The target is an HMA domain-containing protein from Clostridia, possibly just one domain of it. The site lies on its strands and the neighbouring loops and helix.

Target sequence: MNVTKFSVENLNSSSDIESMRGAVQSLDGVHAVRVDNVSNTITVEYEDNLSTKKISDTINRYKQVRH

Starting antibody Fv, heavy and light chains: VH: QVQLVQSGAEVKKPGSSVKVSCKASGGRISFAYIGWVRQAPGQGLEWVGSVDFFDGITNYARKFQGRVTITADKSSNIAYMELTSLRFEDTAVYYCARIGDPTVSLSGGRSGRILGVWGQGTTVTVSS VL: QSALTQPPSASGSPGQSVTISCTGTYNDIGGYNGVSWYQQHAGKVPKLMIFEFSKRASGVPDRFSGSKSGNTASLTVSGLQAEDEADYYCSSYDSSLNNFVFGGGTKLTVL

Folding the sequences together gives this model.
Amino acid sequence: MNVTKFSVENLNSSSDIESMRGAVQSLDGVHAVRVDNVSNTITVEYEDNLSTKKISDTINRYKQVRH
Amino acid sequence: QVQLVQSGAEVKKPGSSVKVSCKASGGRISFAYIGWVRQAPGQGLEWVGSVDFFDGITNYARKFQGRVTITADKSSNIAYMELTSLRFEDTAVYYCARIGDPTVSLSGGRSGRILGVWGQGTTVTVSS
Amino acid sequence: QSALTQPPSASGSPGQSVTISCTGTYNDIGGYNGVSWYQQHAGKVPKLMIFEFSKRASGVPDRFSGSKSGNTASLTVSGLQAEDEADYYCSSYDSSLNNFVFGGGTKLTVL
Repeated sequence: MNVTKFSVENLNSSSDIESMRGAVQSLDGVHAVRVDNVSNTITVEYEDNLSTKKISDTINRYKQVRH
Repeated sequence: QVQLVQSGAEVKKPGSSVKVSCKASGGRISFAYIGWVRQAPGQGLEWVGSVDFFDGITNYARKFQGRVTITADKSSNIAYMELTSLRFEDTAVYYCARIGDPTVSLSGGRSGRILGVWGQGTTVTVSS
Repeated sequence: QSALTQPPSASGSPGQSVTISCTGTYNDIGGYNGVSWYQQHAGKVPKLMIFEFSKRASGVPDRFSGSKSGNTASLTVSGLQAEDEADYYCSSYDSSLNNFVFGGGTKLTVL
């Protein structure tokens, strides 16, 4: 079981946040998703066989992941 | 369901320190933010600070910078708030609270700063 | 940290409606996320009533409602009952301060 915190661009729309959270939550192997629009982060708990790239690609459909 | 149980009342002398504990149970505590709010007698609610259980990153209100240390122990599911150089005006009830939407599971948690689950409070009395 | 302004008191008779205001700025109420409202009976812990301006927390009766207009959030208690007598606090996260802010509180008296 892995946990990764992704930094993203400014999270200021509640509809975008809900859509993004839902998409990440729906990935096979994702157990939990926490979206924080104060720190502009998304924290994901997921199984070892799910890649961070798959998660970040899903996030990037909505908001740019930052490094 | 998340539940928060705090340590018992404390009587302290000015200039000393206090460390209040907040044991969390239920939910995914590794995803919890734990916030601390205080209330002096007859006064309103005042934000102290928070800790992210995942990585221990803290955020302190400016008023408490330099006097407060908030920590998280993932192995025991306990958050701590330590306040040093106590003054008479630090006499208050200190609450811990889980930050997040109380109606959404950790797997579907909503962002934002909502204090949905509160501990029972810890009375700290600073008296000579 | 009294960036959010509430009236210090409010009152009404049983069955009436009472509205409590919470006025802030763009950096807390006007721009982003969610005003929450907390009820606190004397000697008790605060209880979340409303979040995201208008959503009721689990178990909160329909007679509690919330709204927003510009930089002002409002809590309305309709069908006022004796047990509604309590202190009410609004809160928001102020992005310019990177900090929670609470209103000063409103003591609601049921006459």

Numbering is sequential along each chain. All structures and outcomes here come from computation, with nothing measured in an assay. Each trial alters the baseline, the best design so far, and is compared with it.

Problem: Characterise the effect of heavy Y33R + light A57P on binding.

Solution: Very unfavourable: predicted binding suffers greatly. Heavy Y33 in CDR-H1 lies against target R34 and D36 and hydrogen-bonds to D36, while light A57 in CDR-L2 has no consistent contact. The variant cannot be placed reliably, and this trial cannot separate the two substitutions.

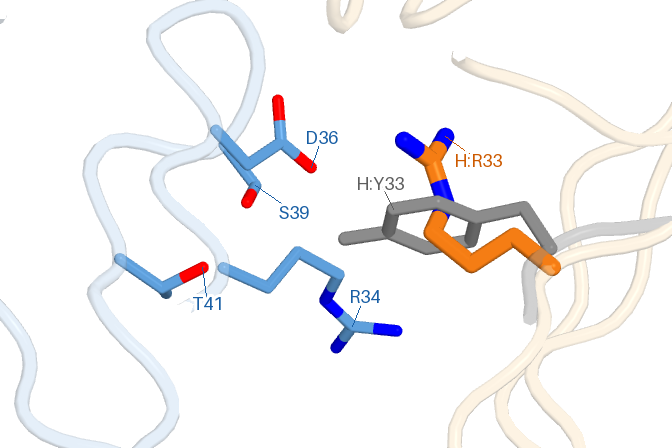
Heavy Y33R laid onto the earlier pose near target R34 and D36, with the old side chain gray, the new orange and target residues blue. In every panel, a dashed line is a polar contact in that particular model; the text goes by what most predictions agree on, which may be fewer bonds.

Problem: Is heavy Y33R alone likely to gain or lose affinity?

Solution: It is predicted to lose a great deal, again with no dependable pose. Arginine could in principle pair with target D36, but it probably replaces the ring's packing with a positive charge beside target R34.

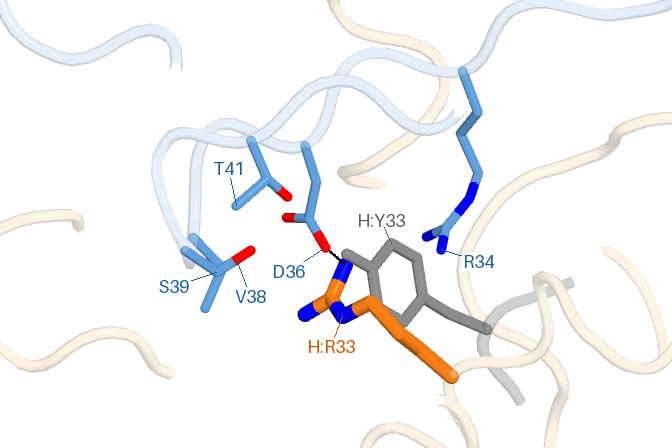
Heavy Y33R with target R34, D36 and V38.

Problem: Could you tell me whether heavy F31Y improves affinity?

Solution: No, predicted affinity drops. Heavy F31 in CDR-H1 nestles among target V3, A32, V33, R34, T43, V44 and E45, and its backbone hydrogen-bonds to R34. Tyrosine leaves the pose uncertain, perhaps because this snug patch has no room for a hydroxyl.

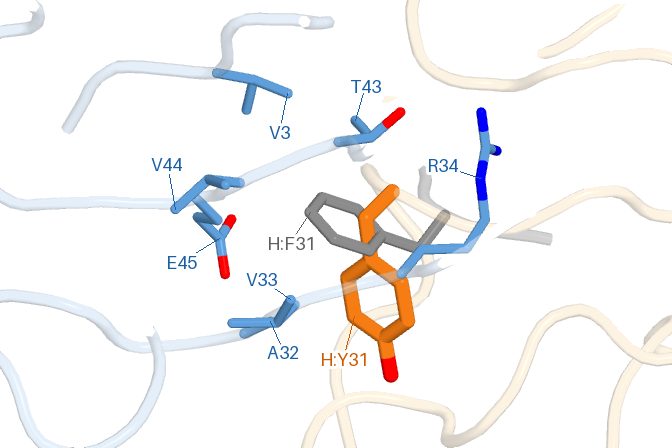
Heavy F31Y with target V3, A32, R34, T43 and E45.

Problem: Comment on whether heavy S30R + F31M favours or disfavours binding.

Solution: It favours binding in the prediction and becomes the baseline. Flexible, nonpolar heavy M31 keeps all the phenylalanine's contacts. Heavy R30 reaches target V3, where serine had no lasting contact, although heavy R113 leaves target V38. Either substitution could account for the gain.

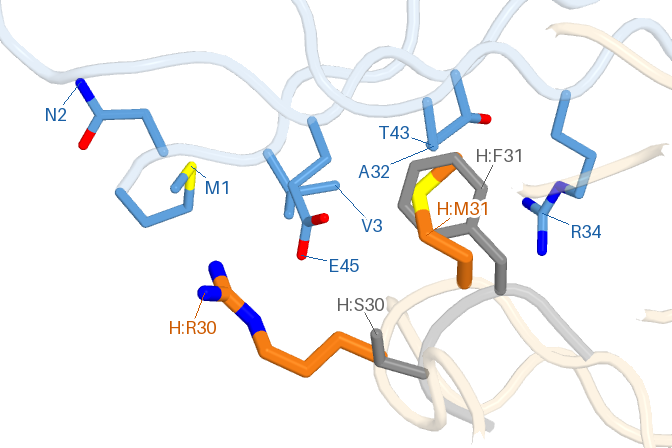
Heavy S30R + F31M with target V3, R34, T43 and E45.

Problem: State whether heavy Y33R is favourable or unfavourable on this baseline.

Solution: Strongly unfavourable, as modelled. Tyrosine still rests on target R34 and bonds to D36, and arginine again yields no reliable pose. The nearby substitutions do not make it tolerable.

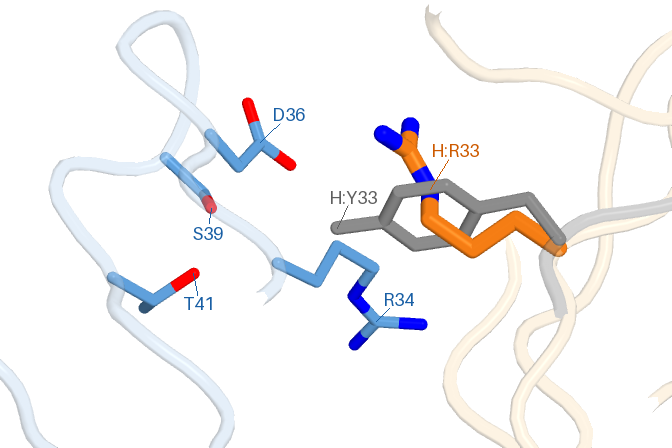
Heavy Y33R laid onto the earlier pose near target R34 and D36.

Problem: Is heavy R28Y predicted to be the better binder here?

Solution: No, it is predicted worse. Heavy R28 in CDR-H1 touches target A32 and E45 and forms a salt bridge with E45. Tyrosine keeps only A32. Heavy R113 regains target V38, but in this setting that seems not to repay the loss of E45.

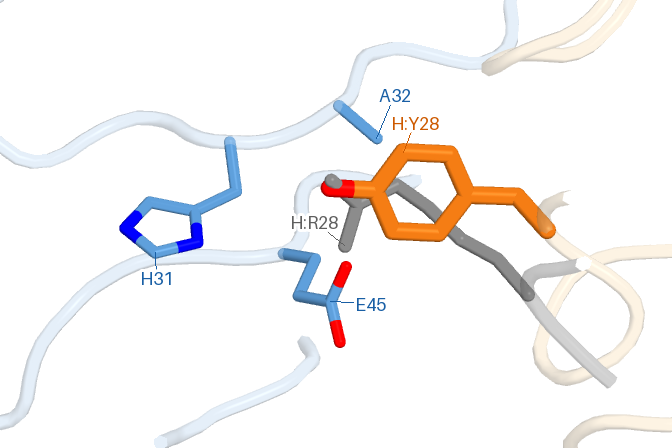
Heavy R28Y with target H31, A32 and E45.

Problem: What effect does heavy D52N + S107T + G108S have on binding?

Solution: Predicted binding suffers badly. Heavy D52 in CDR-H2 forms salt bridges with target K5 and R34. In CDR-H3, heavy S107 grazes target Q25, and the backbone of heavy G108 hydrogen-bonds to target R21 and Q25. The variant has no trustworthy pose. Removing the aspartate's charge is a plausible cause, though it is not isolated.

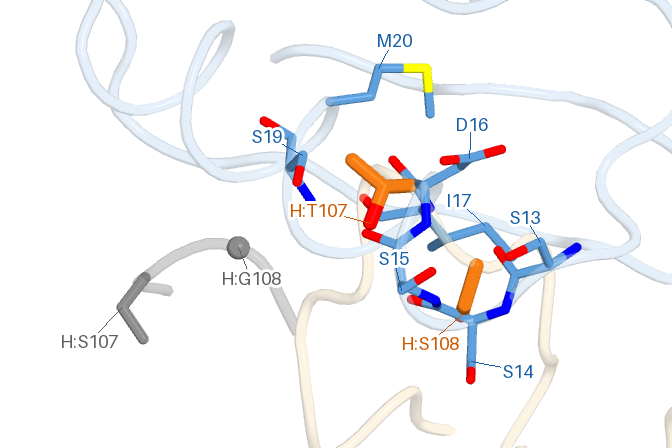
Heavy S107T + G108S laid onto the earlier pose near target S14, D16 and I17.

Problem: Assess whether heavy G108D + S111I + R113K is likely to gain or lose affinity.

Solution: A large gain is predicted, and all three CDR-H3 substitutions enter the baseline. The pose shifts. Heavy D108 rests on target S14, giving up the glycine's bonds to R21 and Q25. Heavy I111 loses the serine's extra hydrogen bond to target V35 but keeps the backbone pairing, and covers target D36 as well as R34. Heavy K113 trades a hydrogen bond to target N37 for a salt bridge with D36.

Elsewhere, heavy R110 leaves its salt bridge with target E18 to lie against I17 and N37, light Y32 replaces light Y93 on target V38, and heavy Y33 stops packing against target D36. A better fit of the whole loop may explain the gain, so no single substitution earns the credit.

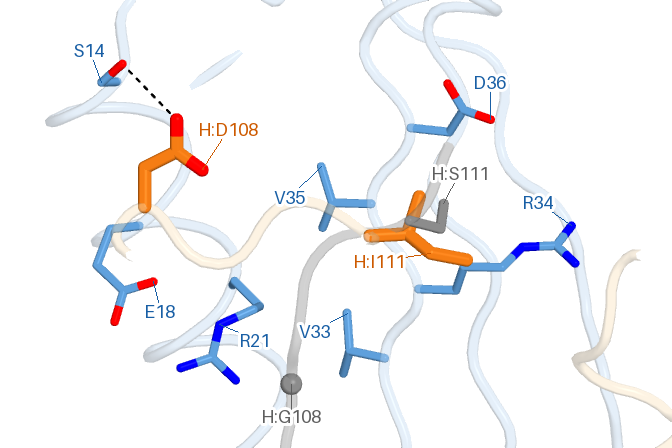
Heavy G108D + S111I with target S14, R34, V35 and D36.

Problem: Does heavy A32G + light N98G improve affinity?

Solution: No, computed affinity falls. Heavy position 32 in CDR-H1 only brushes target R34 before and after, while light position 98 in CDR-L3 loses a faint contact with target V38. These small differences explain little, though glycines may loosen the loops.

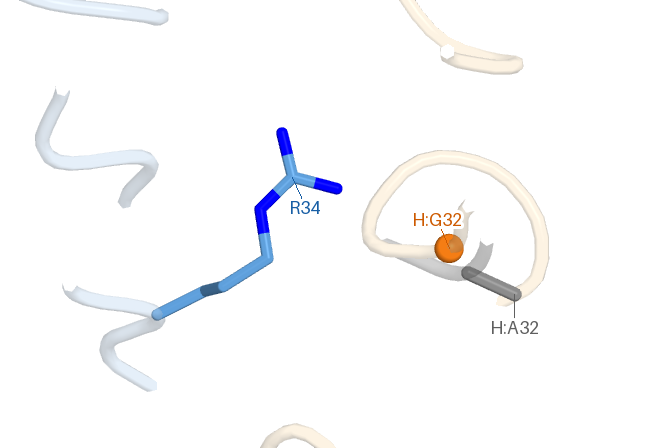
Heavy A32G with target R34.

Problem: Does heavy F54S favour or disfavour binding?

Solution: It is predicted to favour binding and is carried forward. Heavy F54 in CDR-H2 lies across target V3, T4 and K5, whereas serine merely skims V3, K5, R34 and T43. Lost packing does not explain a gain, but a small polar residue may suit this charged neighbourhood better.

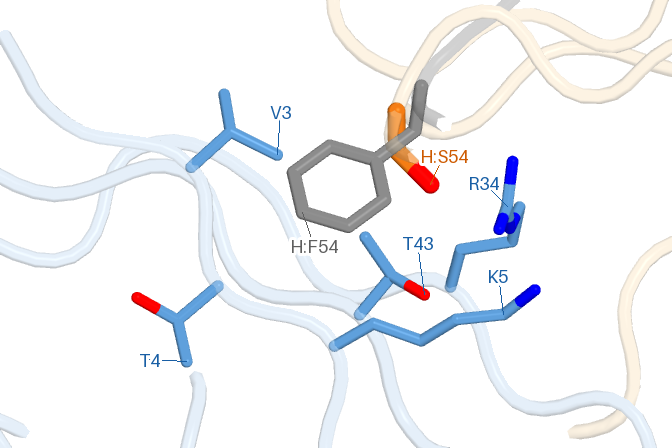
Heavy F54S with target V3, T4, K5 and R34.

Problem: Is heavy Y33H + S107A favourable or unfavourable for binding?

Solution: The prediction is highly unfavourable, and the pose is unresolved. Heavy S107 hardly meets target E18, so suspicion falls on the loss of heavy Y33. Histidine may be too short to reach target D36 while covering R34, but it is not tested alone.

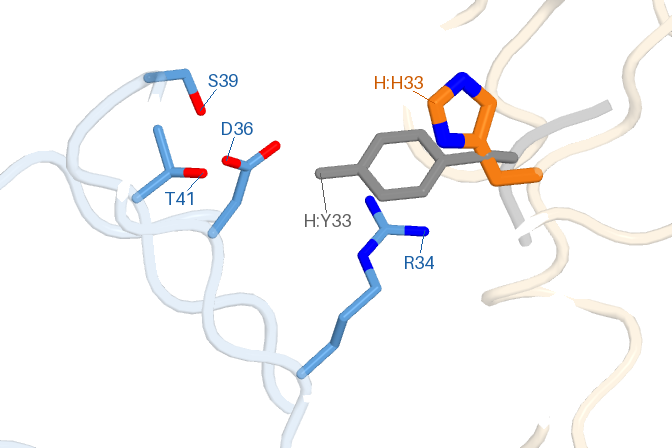
Heavy Y33H with target R34 and D36.

Problem: Is heavy M31Y predicted to bind better?

Solution: No, it is predicted far worse. Methionine fits against target A32, V33, R34, T43 and E45, with a backbone bond to R34, while tyrosine gives no settled pose. Since phenylalanine is accommodated here in the starting design, the hydroxyl again looks like the obstacle.

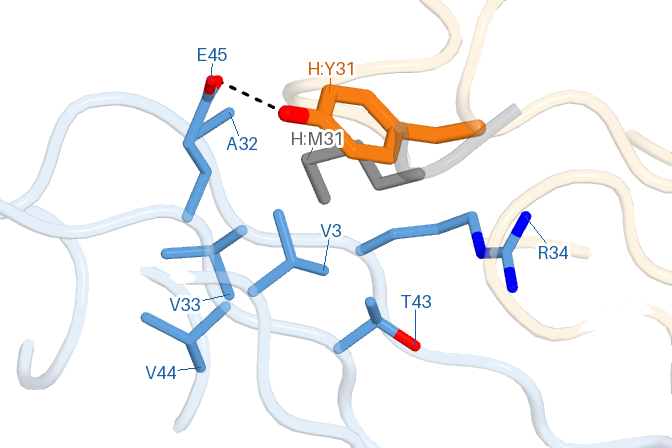
Heavy M31Y with target A32, V33, R34, T43 and E45.

Problem: Characterise the effect of heavy R28T + M31Y + Y33R.

Solution: Modelled binding suffers severely, with no credible pose. Threonine cannot reproduce the salt bridge from heavy R28 to target E45, but its own effect is hidden, because the other two substitutions are each very damaging alone.

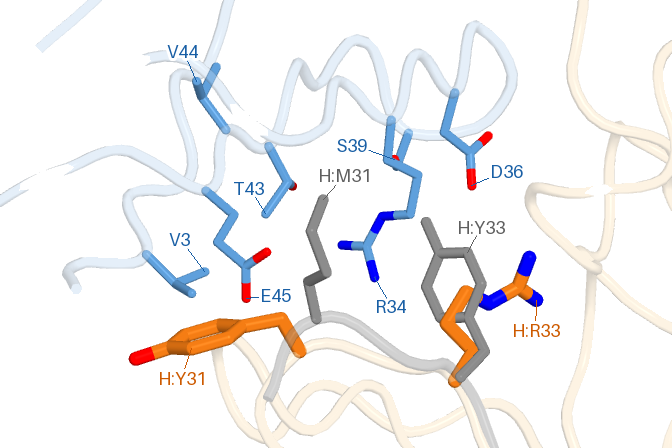
Heavy M31Y + Y33R laid onto the earlier pose near target R34, D36 and E45.

Problem: Is heavy R28Y likely to gain or lose affinity on the present baseline?

Solution: It is expected to gain, and becomes the baseline. The arginine's salt bridge goes, but this time the ring lies against target E45 as well as H31 and A32. Heavy R30 picks up target M1 and, in this design, has a salt bridge with E45, while heavy D108 leaves target S14. The reversal from the earlier trial suggests that the shifted pose seats tyrosine better.

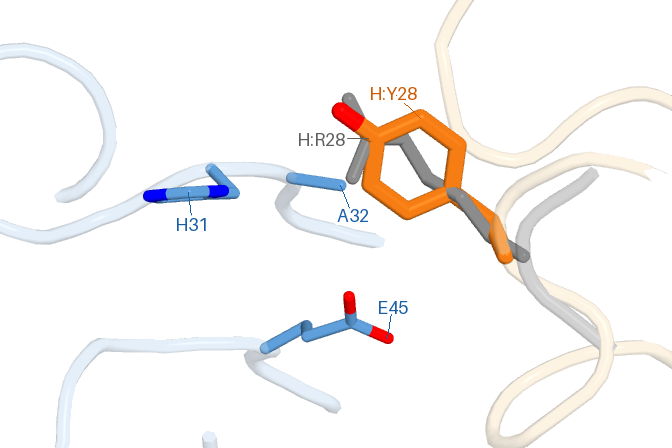
Heavy R28Y with target H31, A32 and E45.

Problem: Can you say whether heavy Y33D + G109D + light Y32M improves affinity?

Solution: No, predicted affinity drops steeply, and the variant cannot be positioned with confidence. Heavy Y33 bonds to target D36, heavy G109 in CDR-H3 passes lightly by target I17, E18, R21 and V35, and light Y32 in CDR-L1 covers target V38. The aspartates might be repelled by D36 and E18, but the three effects cannot be separated.

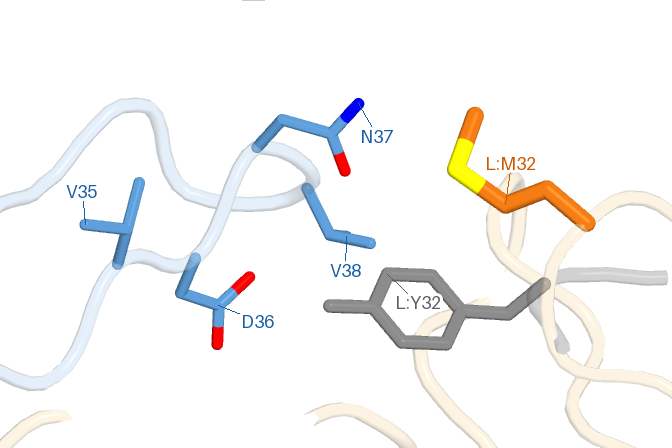
Light Y32M laid onto the earlier pose near target N37 and V38.

Problem: Comment on whether heavy S105D favours or disfavours binding.

Solution: It disfavours binding in the model. This CDR-H3 position exchanges a hydrogen bond to target R21 for a salt bridge. Heavy R30 gains target V3, light Y32 bonds to target N37 and light S95 meets target V38, while heavy Y28 slips off target E45. The contacts do not clearly explain the loss, though aspartate may pay a price for shedding water or approaching target E18.

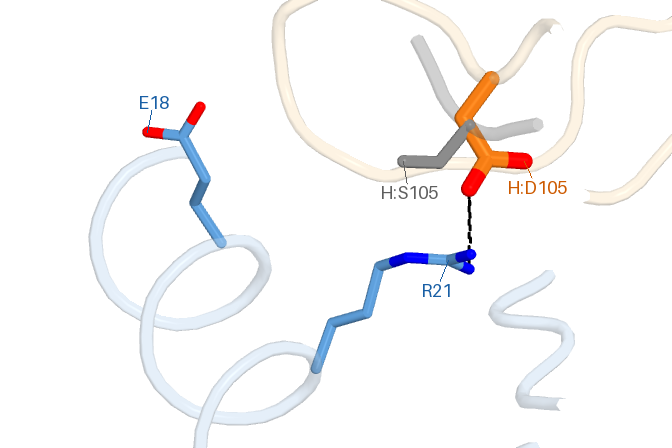
Heavy S105D with target E18 and R21.

The best design carries heavy R28Y + S30R + F31M + F54S + G108D + S111I + R113K, with the light chain unchanged. It is predicted to bind far better than the start, with a confidently modelled interface.

Final sequence: VH: QVQLVQSGAEVKKPGSSVKVSCKASGGYIRMAYIGWVRQAPGQGLEWVGSVDFSDGITNYARKFQGRVTITADKSSNIAYMELTSLRFEDTAVYYCARIGDPTVSLSDGRIGKILGVWGQGTTVTVSS VL: QSALTQPPSASGSPGQSVTISCTGTYNDIGGYNGVSWYQQHAGKVPKLMIFEFSKRASGVPDRFSGSKSGNTASLTVSGLQAEDEADYYCSSYDSSLNNFVFGGGTKLTVL

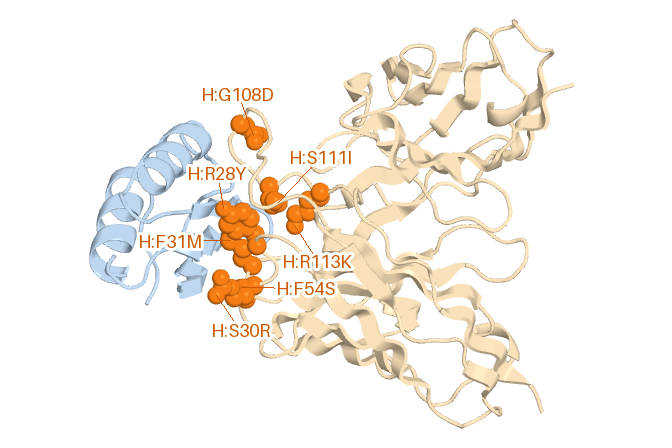
The final complex, target pale blue and binder pale orange, with side chains that differ from the start as orange spheres.

The predictions favour a binder built around target R34 and D36. They prefer a nonpolar side chain such as methionine at heavy 31, tyrosine at heavy 33, and aspartates at heavy 52 and 55 facing target K5, with D52 also engaging R34. In CDR-H3, heavy D108, I111 and K113 are favoured as a set, with backbone pairing to target V35 and a positive charge at D36, while light Y32 covers target V38. Small, polar serine suits heavy 54 and 105. Tyrosine helps at heavy 28 in the setting where it reaches target E45, which heavy R30 also engages.

The predictions argue against tyrosine at heavy 31, arginine at heavy 33 and aspartate at heavy 105. Less directly, they caution against other replacements of heavy Y33, neutralising heavy D52, and pairing glycines at heavy 32 and light 98.